Fitting an antibody to a polar, helical site

How do you grip a surface that is already comfortable in water? This site on a phycobilisome protein from Bacillaceae spans helices and loops rich in acidic and polar side chains, with only a few greasy patches. A binder has to replace the water it displaces with well-placed partners.

The target sequence: MIDIGKKYEEVISRSVKEIFVKYPELDEKFGERGRQKCYEDNVYHFQYLETSAGLGSAKVFTDYALWLNSVLVSRGMSTDHLIDNFRSIITALEAHPEVENGDKFTDHLHQAIYALEESDGTEEVDRPSL

The starting antibody Fv: VH: QVQLQQSGPELVRPGASVKISCKASGYTKTYYGANWVKQRPGQGLEWIGWIILPSGDTKYNEKFKGKATLTVDKSSSTAFMQLSSLTSEDSAVYFCATRGDRLDEYWGQGTTVTVSS VL: DIVMTQAAFSNPVTLGTSASISCRSSKSVLHADGVNKLYWYLQRPGQSPQLLIYRASNRASGVPDRFSGSGSGTDFALRISRVEAEDVGVYYCGQRYKHPRTFGTGTKLELK

Predicted complex (target, then binder):
């Protein structure tokens, strides 16, 4: 079993930093606990990206994204927050060309962003198995 | 810079099928999705459904289930819509549309289908 | 299905004056995420539809600032300040709140 948080630590840390630069009010409101939860969420994103890349299909990741969005929206968060998180990962992957499967991850992230933007957000989607 | 080119007009008989294509160009990536929209003369717009590349995941307006079938060809960045069991009610202009990385939209030029006995 | 209602015609307008086009939905299109899933399109004669406004009030890329959208929930308006000849066509509102996506029947903007 791979420690995903350690394997992608630099990309995840860069993505989390970018999120809080774009949304500084999150740092003011939630502090270090908020940063830790954002980091943990990005670890989950990479778990699903690895599974999706290993299967050669974006479906696992796009289903995960739709499921996660339904959860986040039910808690009063914006779909745009999730989309911007995925965009920050893409930017971070561009800065880290040494990451294995980075091109596949970027492709699957783009497909998830497209699905989120086309979704009405009312469709219930089951959490994909890893 | 994204452009959608649709296949040309179709004149078909009732009961036949037709397959309309929508080819994307100007993308820097290998993905896109397509929405399909019907417009009858002098009438508004009806959403038919949606498909994304390369997963092939679809959503249909229930009105068009059994009438329209959406597919993609990954290698050519082309979306397709097949209309089956054609009637005069299917005579319309059919559009494909897609979104880029921002919330902009790009529409194809439309494909006129005429069902004539 | 959510019904989108528009008048078939706007009052004819003089070039350089303002126009307003209304759209009403049969159910609220204000999503739980705080976003109105309401979109405005222009279809010029012989052309495909063009997105003008997304999420009720945001201009699409390349759309002049004389176009503005307003409203929330069930009642929306598109305002065109300083109408130009190129603004002639049919304006549609559409909702993406719930499948199936639906459009209004269109409002034709005419010049005097």
């Amino acid at each position: 079993m791979i420690d995903i948080g350690k394997k992608y630590e630099e990309v995840i840390s860069r993505s989390v930093k970018e999120i809080f630069v774009k949304y500084p009010e999150l740092d003011e409101k939630f502090g270090e606990r908020g940063r830790q939860k954002c980091y943990e969420d990005n670890v989950y994103h990479f778990q699903y990206l690895e599974t999706s890349a290993g299967l050669g299909s974006a479906k696992v990741f796009t289903d995960y994204a739709l499921w996660l969005n339904s959860v986040l929206v039910s808690r009063g968060m914006s779909t745009d927050h999730l989309i911007d998180n995925f965009r920050s990962i893409i930017t971070a992957l561009e800065a880290h060309p040494e990451v294995e499967n980075g091109d596949k991850f970027t492709d699957h992230l783009h497909q998830a962003i497209y699905a989120l933007e086309e979704s009405d957000g009312t469709e219930e989607v089951d959490r994909p198995s890893l | 810079q994204v452009q959608l080119q649709q296949s040309g007009p179709e004149l078909v008989r009732p009961g036949a099928s037709v397959k309309i294509s929508c080819k994307a160009s100007g993308y820097t990536k290998t993905y896109y999705g397509a929405n399909w929209v019907k417009q009858r003369p002098g009438q508004g717009l009806e959403w038919i459904g949606w498909i994304i590349l390369p997963s092939g995941d679809t959503k249909y307006n229930e009105k068009f289930k059994g009438k329209a079938t959406l597919t993609v060809d990954k290698s050519s960045s082309t979306a397709f819509m097949q209309l089956s069991s054609l009637t005069s009610e299917d005579s319309a202009v059919y559009f494909c549309a897609t979104r880029g990385d921002r919330l902009d939209e790009y529409w194809g030029q439309g494909t006129t289908v005429t069902v004539s006995s | 299905d959510i019904v989108m209602t528009q008048a078939a015609f706007s009052n004819p307008v003089t070039l350089g004056t303002s126009a307003s086009i209304s759209c009403r939905s049969s159910k609220s299109v204000l999503h739980a995420d705080g976003v109105n899933k309401l979109y405005w399109y222009l279809q010029r004669p012989g052309q495909s539809p063009q997105l003008l406004i997304y999420r009720a009030s945001n201009r699409a890329s390349g759309v002049p600032d004389r176009f503005s959208g307003s409203g929330s929930g069930t009642d929306f308006a598109l305002r065109i300040s300083r109408v130009e000849a190129e603004d002639v066509g049919v304006y549609y509102c559409g909702q993406r709140y719930k499948h199936p996506r639906t459009f209004g029947t269109g409002t034709k903007l005419e010049l005097k």

Every structure and outcome here reflects a prediction model's view of the interface, and none is a lab result. Binder residues carry H: or L: for the heavy or light chain, numbered sequentially along each, while unprefixed residues belong to the target. Each candidate is built from, and compared with, the best design so far, called the reference.

Q: What is H:Y31Q + H:W50N likely to do to binding?

A: Likely enhance it, and this candidate becomes the reference. In CDR-H2, a tryptophan lying against E118 gives way to an asparagine that hydrogen-bonds to it, plausibly a better match for a carboxylate. In CDR-H1, the glutamine gives up the tyrosine's hydrogen bond and packing with H110, and L:R101 also loses its bond to the E118 backbone. Neither edit can be credited alone.

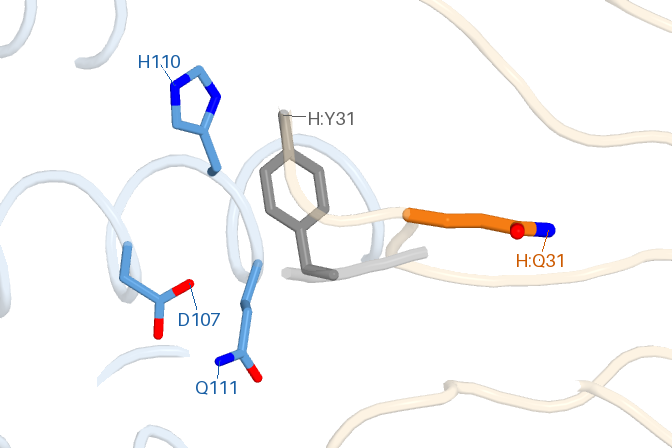
H:Y31Q near D107, H110 and Q111, with the old side chain in gray, the new one in orange and target residues in blue. Throughout, dashed lines are the polar contacts of just the one model drawn; the description keeps to bonds found in a majority of the models.

Q: How does H:T30N + L:D33Y + L:R101K look for binding?

A: Poor; predicted binding deteriorates. The lysine keeps the salt bridge to E118, and the asparagine only grazes H110. In CDR-L1, however, the aspartate sat against V73 and S78, whereas the tyrosine rests on H81 in a shifted pose. The ring may be too large for the original spot.

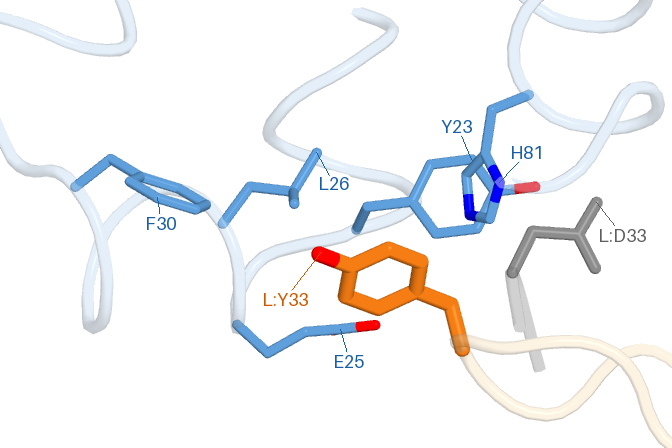
L:D33Y with Y23, E25, L26, F30 and H81, the old binder overlaid on the new pose.

Q: Can H:K59I + H:R99K be regarded as beneficial for engaging the target?

A: No, it is predicted to be highly detrimental, and no reliable pose emerges. In the reference, H:K59 pairs with E123, while H:R99 in CDR-H3 pairs with E117 and lies against Y114. Isoleucine removes one charge and lysine reshapes the other, so either or both could be responsible.

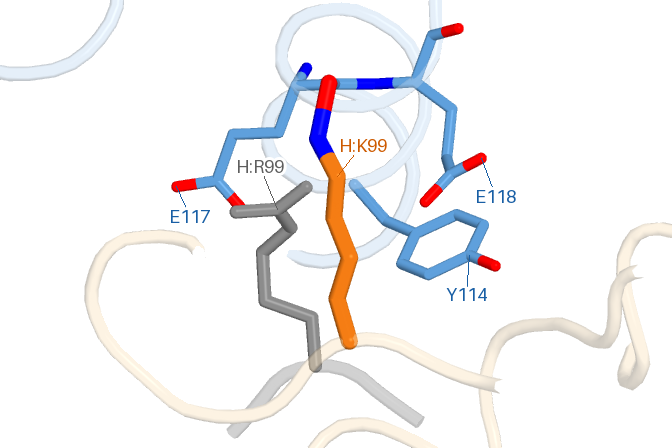
H:R99K with Y114, E117 and E118.

Q: Is the H:Y32L + H:G33D + H:R99N candidate a stronger binder than the reference?

A: No, it is modelled as weaker. Leucine keeps the tyrosine's packing on H110, Q111 and Y114 but cannot hydrogen-bond to D107, and neutral asparagine forfeits the E117 salt bridge. The aspartate gains a bond to Y114, yet the pose shifts and H:K59 parts from E123. Losing two charge pairs probably outweighs the gains.

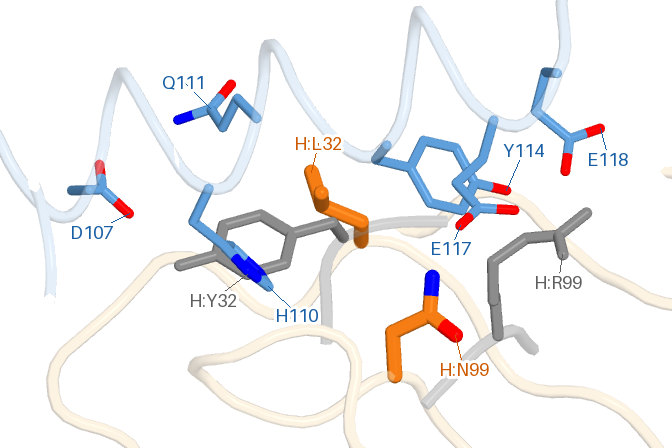
H:Y32L and H:R99N with D107, H110, Q111, Y114, E117 and E118.

Q: Does H:P54V improve or worsen binding?

A: Neither; it looks neutral in the prediction, so proline stays. Valine keeps this CDR-H2 position against Q111 and adds A58 and T62, while H:Y32 loses its bond to D107. The two effects may cancel.

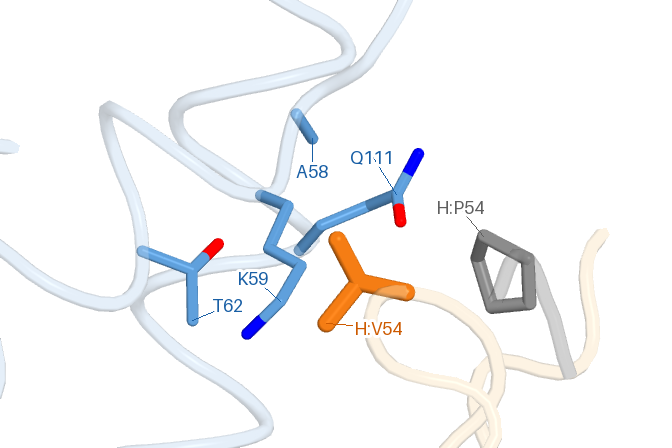
H:P54V with the target's A58, K59, T62 and Q111, the old binder overlaid on the new pose.

Q: What is H:P54S + L:R55V likely to do to binding?

A: Likely diminish it. Serine only brushes Q111, where proline fitted closely, and valine in CDR-L2 abandons the arginine's salt bridge to D80. Both losses could matter, and new contacts with Y114 and E118 apparently do not make up for them.

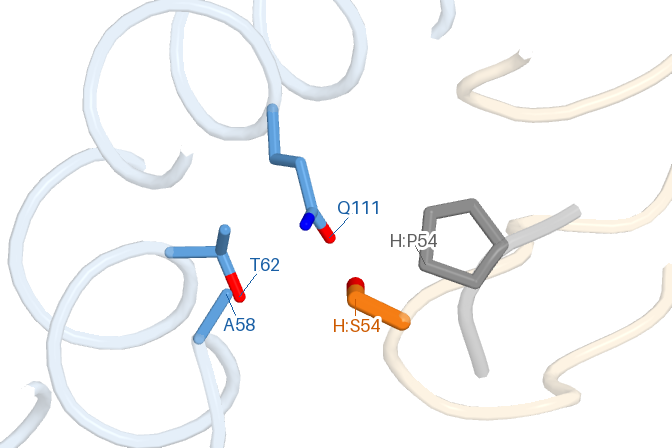
H:P54S with A58, T62 and Q111.

Q: How does H:A34V look for binding?

A: Promising: predicted binding improves, and the edit joins the reference. Both alanine and valine make only glancing contact with Y114, so the effect seems indirect, perhaps a firmer footing for the loops. H:N50 now hydrogen-bonds to Y114, H:R99 packs against E118, and L:H31 bonds to the G121 backbone, although H:N35 lets go of E118.

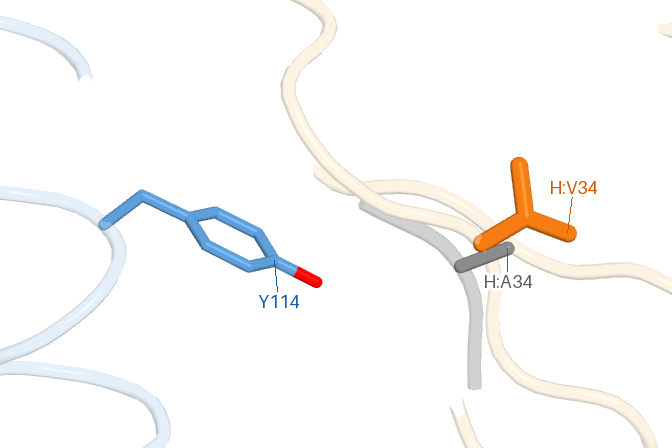
H:A34V beside Y114.

Q: Can L:H31A be regarded as beneficial?

A: No, the computed loss is large. This CDR-L1 histidine lies against G121 and hydrogen-bonds to its backbone, while alanine makes no lasting contact. L:Y97 also loses its backbone bond to G121, and L:D33 its packing on T79, suggesting that the ring supports its neighbours.

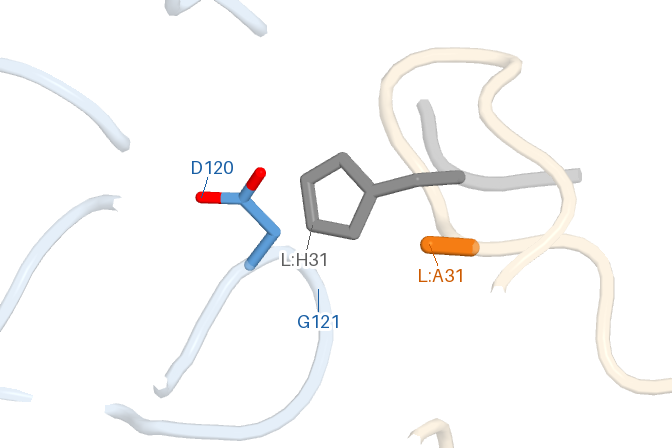
L:H31A with D120 and G121.

Q: Is the H:Y32R candidate a stronger binder than the reference?

A: No, it is predicted to be weaker. Arginine still touches H110, Q111 and Y114, and even adds a salt bridge to D107, so the contacts alone do not explain the result. A rigid aromatic ring may simply fit this helix face better than a flexible chain.

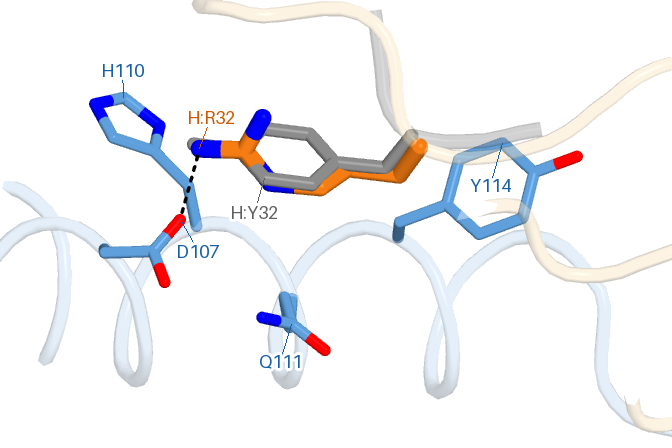
H:Y32R with D107, H110, Q111 and Y114.

Q: Does H:R99V improve or worsen binding?

A: It worsens predicted binding. Valine keeps the packing on Y114 and E118 but loses the salt bridges to E117 and E118, and the H:N50 bond to Y114 goes too. New pairs, H:D101 with R87 and H:R102 with D80, fail to compensate. The two glutamates seem to need a long, positive partner.

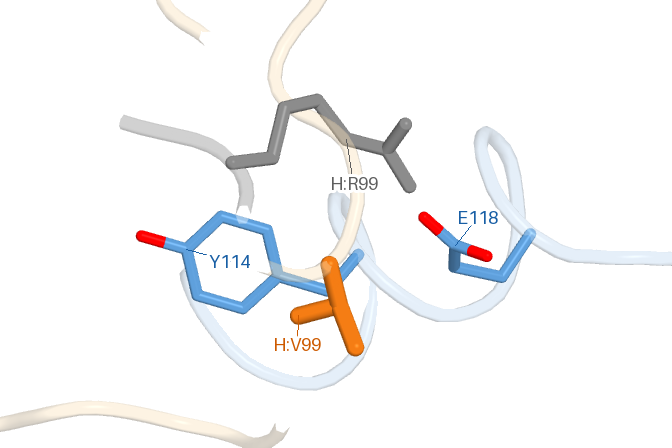
H:R99V with Y114 and E118, the old binder overlaid on the new pose.

Q: What is L:D33S likely to do to binding?

A: Likely diminish it sharply, leaving no trustworthy pose. The aspartate nestles against V73 and T79 and hydrogen-bonds to the latter. Serine is polar too, but may lack the reach or charge to hold that spot. Together with the earlier tyrosine candidate, this suggests a narrow tolerance.

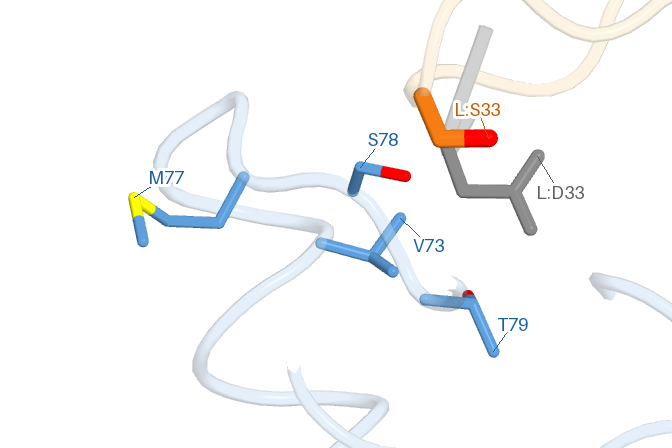
L:D33S with V73, M77, S78 and T79.

Q: How does H:G33F look for binding?

A: Very poor; modelled binding falls steeply. Phenylalanine packs against Y114, which glycine only skimmed, but the pose shifts. H:N50 and H:I52 lose Y114, and H:P54 loses Q111. The ring probably takes up the room that lets CDR-H2 approach the helix.

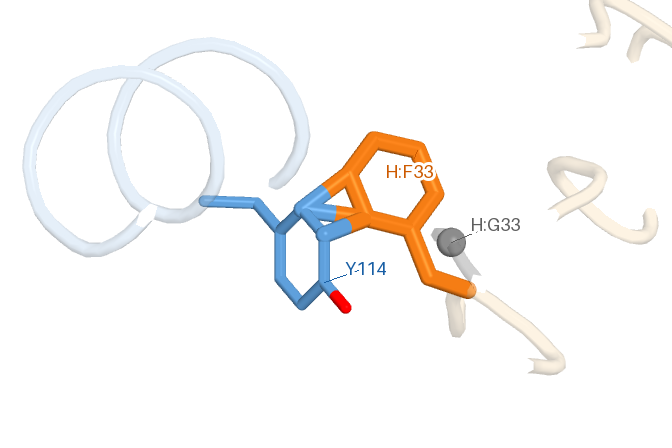
H:G33F beside Y114.

Q: Can L:H31N be regarded as beneficial?

A: No, it is predicted to be severely detrimental, with no dependable pose. Asparagine can often mimic histidine's hydrogen bonds, but it is no substitute for the ring that sat against G121. As with alanine, the missing size and shape may be what counts.

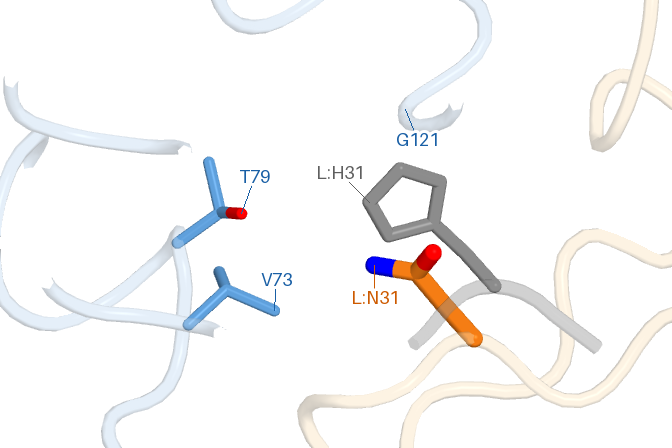
L:H31N with V73, T79 and G121.

Q: Is the H:N35T + H:N50Y + L:K98R candidate a stronger binder than the reference?

A: No, it is expected to be weaker. The threonine and the CDR-L3 arginine stay at the margins of the interface, like the residues they replace. Tyrosine trades the asparagine's hydrogen bond to Y114 for packing on Y114 and E118, and H:R99 loses its own packing on both. This echoes the starting tryptophan and hints at crowding, though neither comparison isolates H:50.

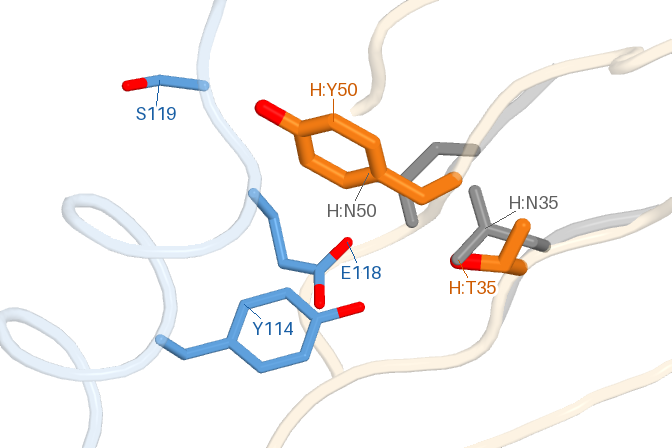
H:N50Y and H:N35T with Y114, E118 and S119.

Q: Does H:I52L + L:L30V + L:K98N improve or worsen binding?

A: It improves predicted binding, and all three edits enter the reference. Their own contacts hardly explain why: leucine lies on Y114 as isoleucine did, L:30 stays off the target, and L:98 still only brushes D120 and T122. Elsewhere, H:D101 gains a salt bridge to R87, and L:D33 swaps packing on T79 for a bond to its backbone. L:H31 leaves G121 and now rests on V73, so its bond to G121 appears dispensable.

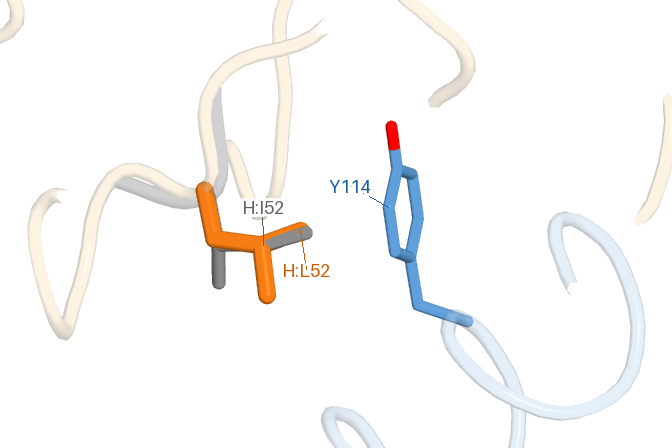
H:I52L beside Y114.

Q: What is H:V34A + L:H31N + L:Y97F likely to do to binding?

A: Likely diminish it greatly. Asparagine loses the histidine's contact with V73, and phenylalanine in CDR-L3 loses the tyrosine's backbone bond to G121 and its packing on T122. The pose shifts, breaking links to D107, Y114 and R87. Alanine at H:34 and asparagine at L:31 each fared worse in earlier single-edit comparisons, so the phenylalanine's share is unclear.

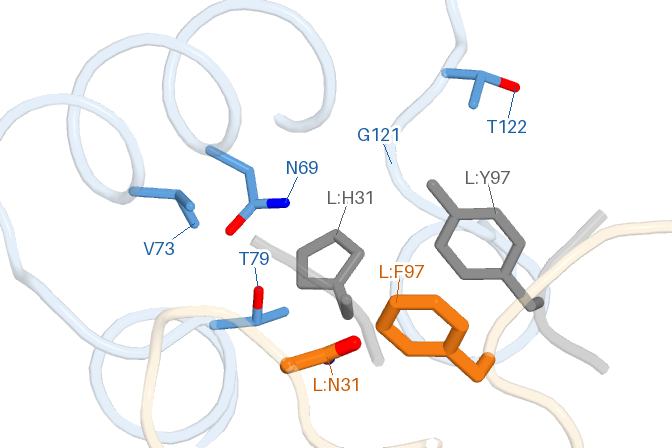
L:Y97F and L:H31N with N69, V73, T79, G121 and T122.

The best design overall carries H:Y31Q + H:A34V + H:W50N + H:I52L + L:L30V + L:K98N. It is predicted to bind far better than the start, with moderate confidence in the modelled interface.

Its sequence: VH: QVQLQQSGPELVRPGASVKISCKASGYTKTQYGVNWVKQRPGQGLEWIGNILLPSGDTKYNEKFKGKATLTVDKSSSTAFMQLSSLTSEDSAVYFCATRGDRLDEYWGQGTTVTVSS VL: DIVMTQAAFSNPVTLGTSASISCRSSKSVVHADGVNKLYWYLQRPGQSPQLLIYRASNRASGVPDRFSGSGSGTDFALRISRVEAEDVGVYYCGQRYNHPRTFGTGTKLELK

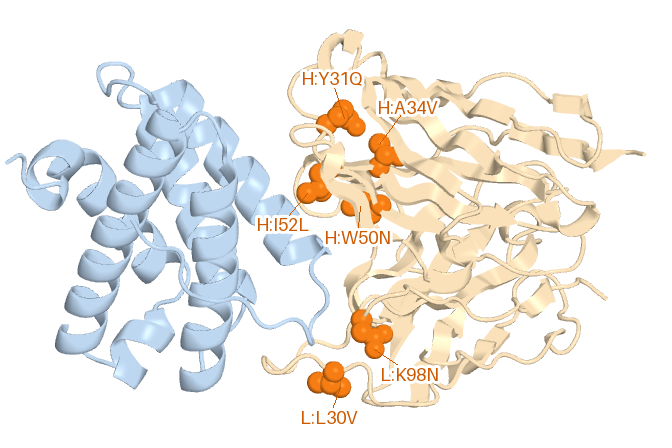
The whole final complex, with the target in pale blue, the binder in pale orange and side chains that differ from the start as orange spheres.

So what does this target want? Around Y114, the predictions favor an aromatic H:Y32, a tiny H:G33 and a supporting H:V34. The best design adds a small hydrogen-bonding residue at H:50 and leucine at H:52, though both arrived with other edits. Proline or valine serves at H:54, against Q111.

For the acidic residues, the predictions favor positive partners, most clearly H:R99 for E117 and E118. The best design also pairs L:R101 with E118, H:K59 with E123 and L:R55 with D80, while H:D101 meets the basic R87. On the light chain, L:H31 and L:D33 near V73 and T79 look especially sensitive, and L:Y97 and L:H99 hold the loop from D120 to T122.

The predictions argue against bulk at H:33, shrinking L:H31 or L:D33, and removing the charge at H:99. They also caution against trusting a new salt bridge or ring contact until you have seen what it costs the neighbours.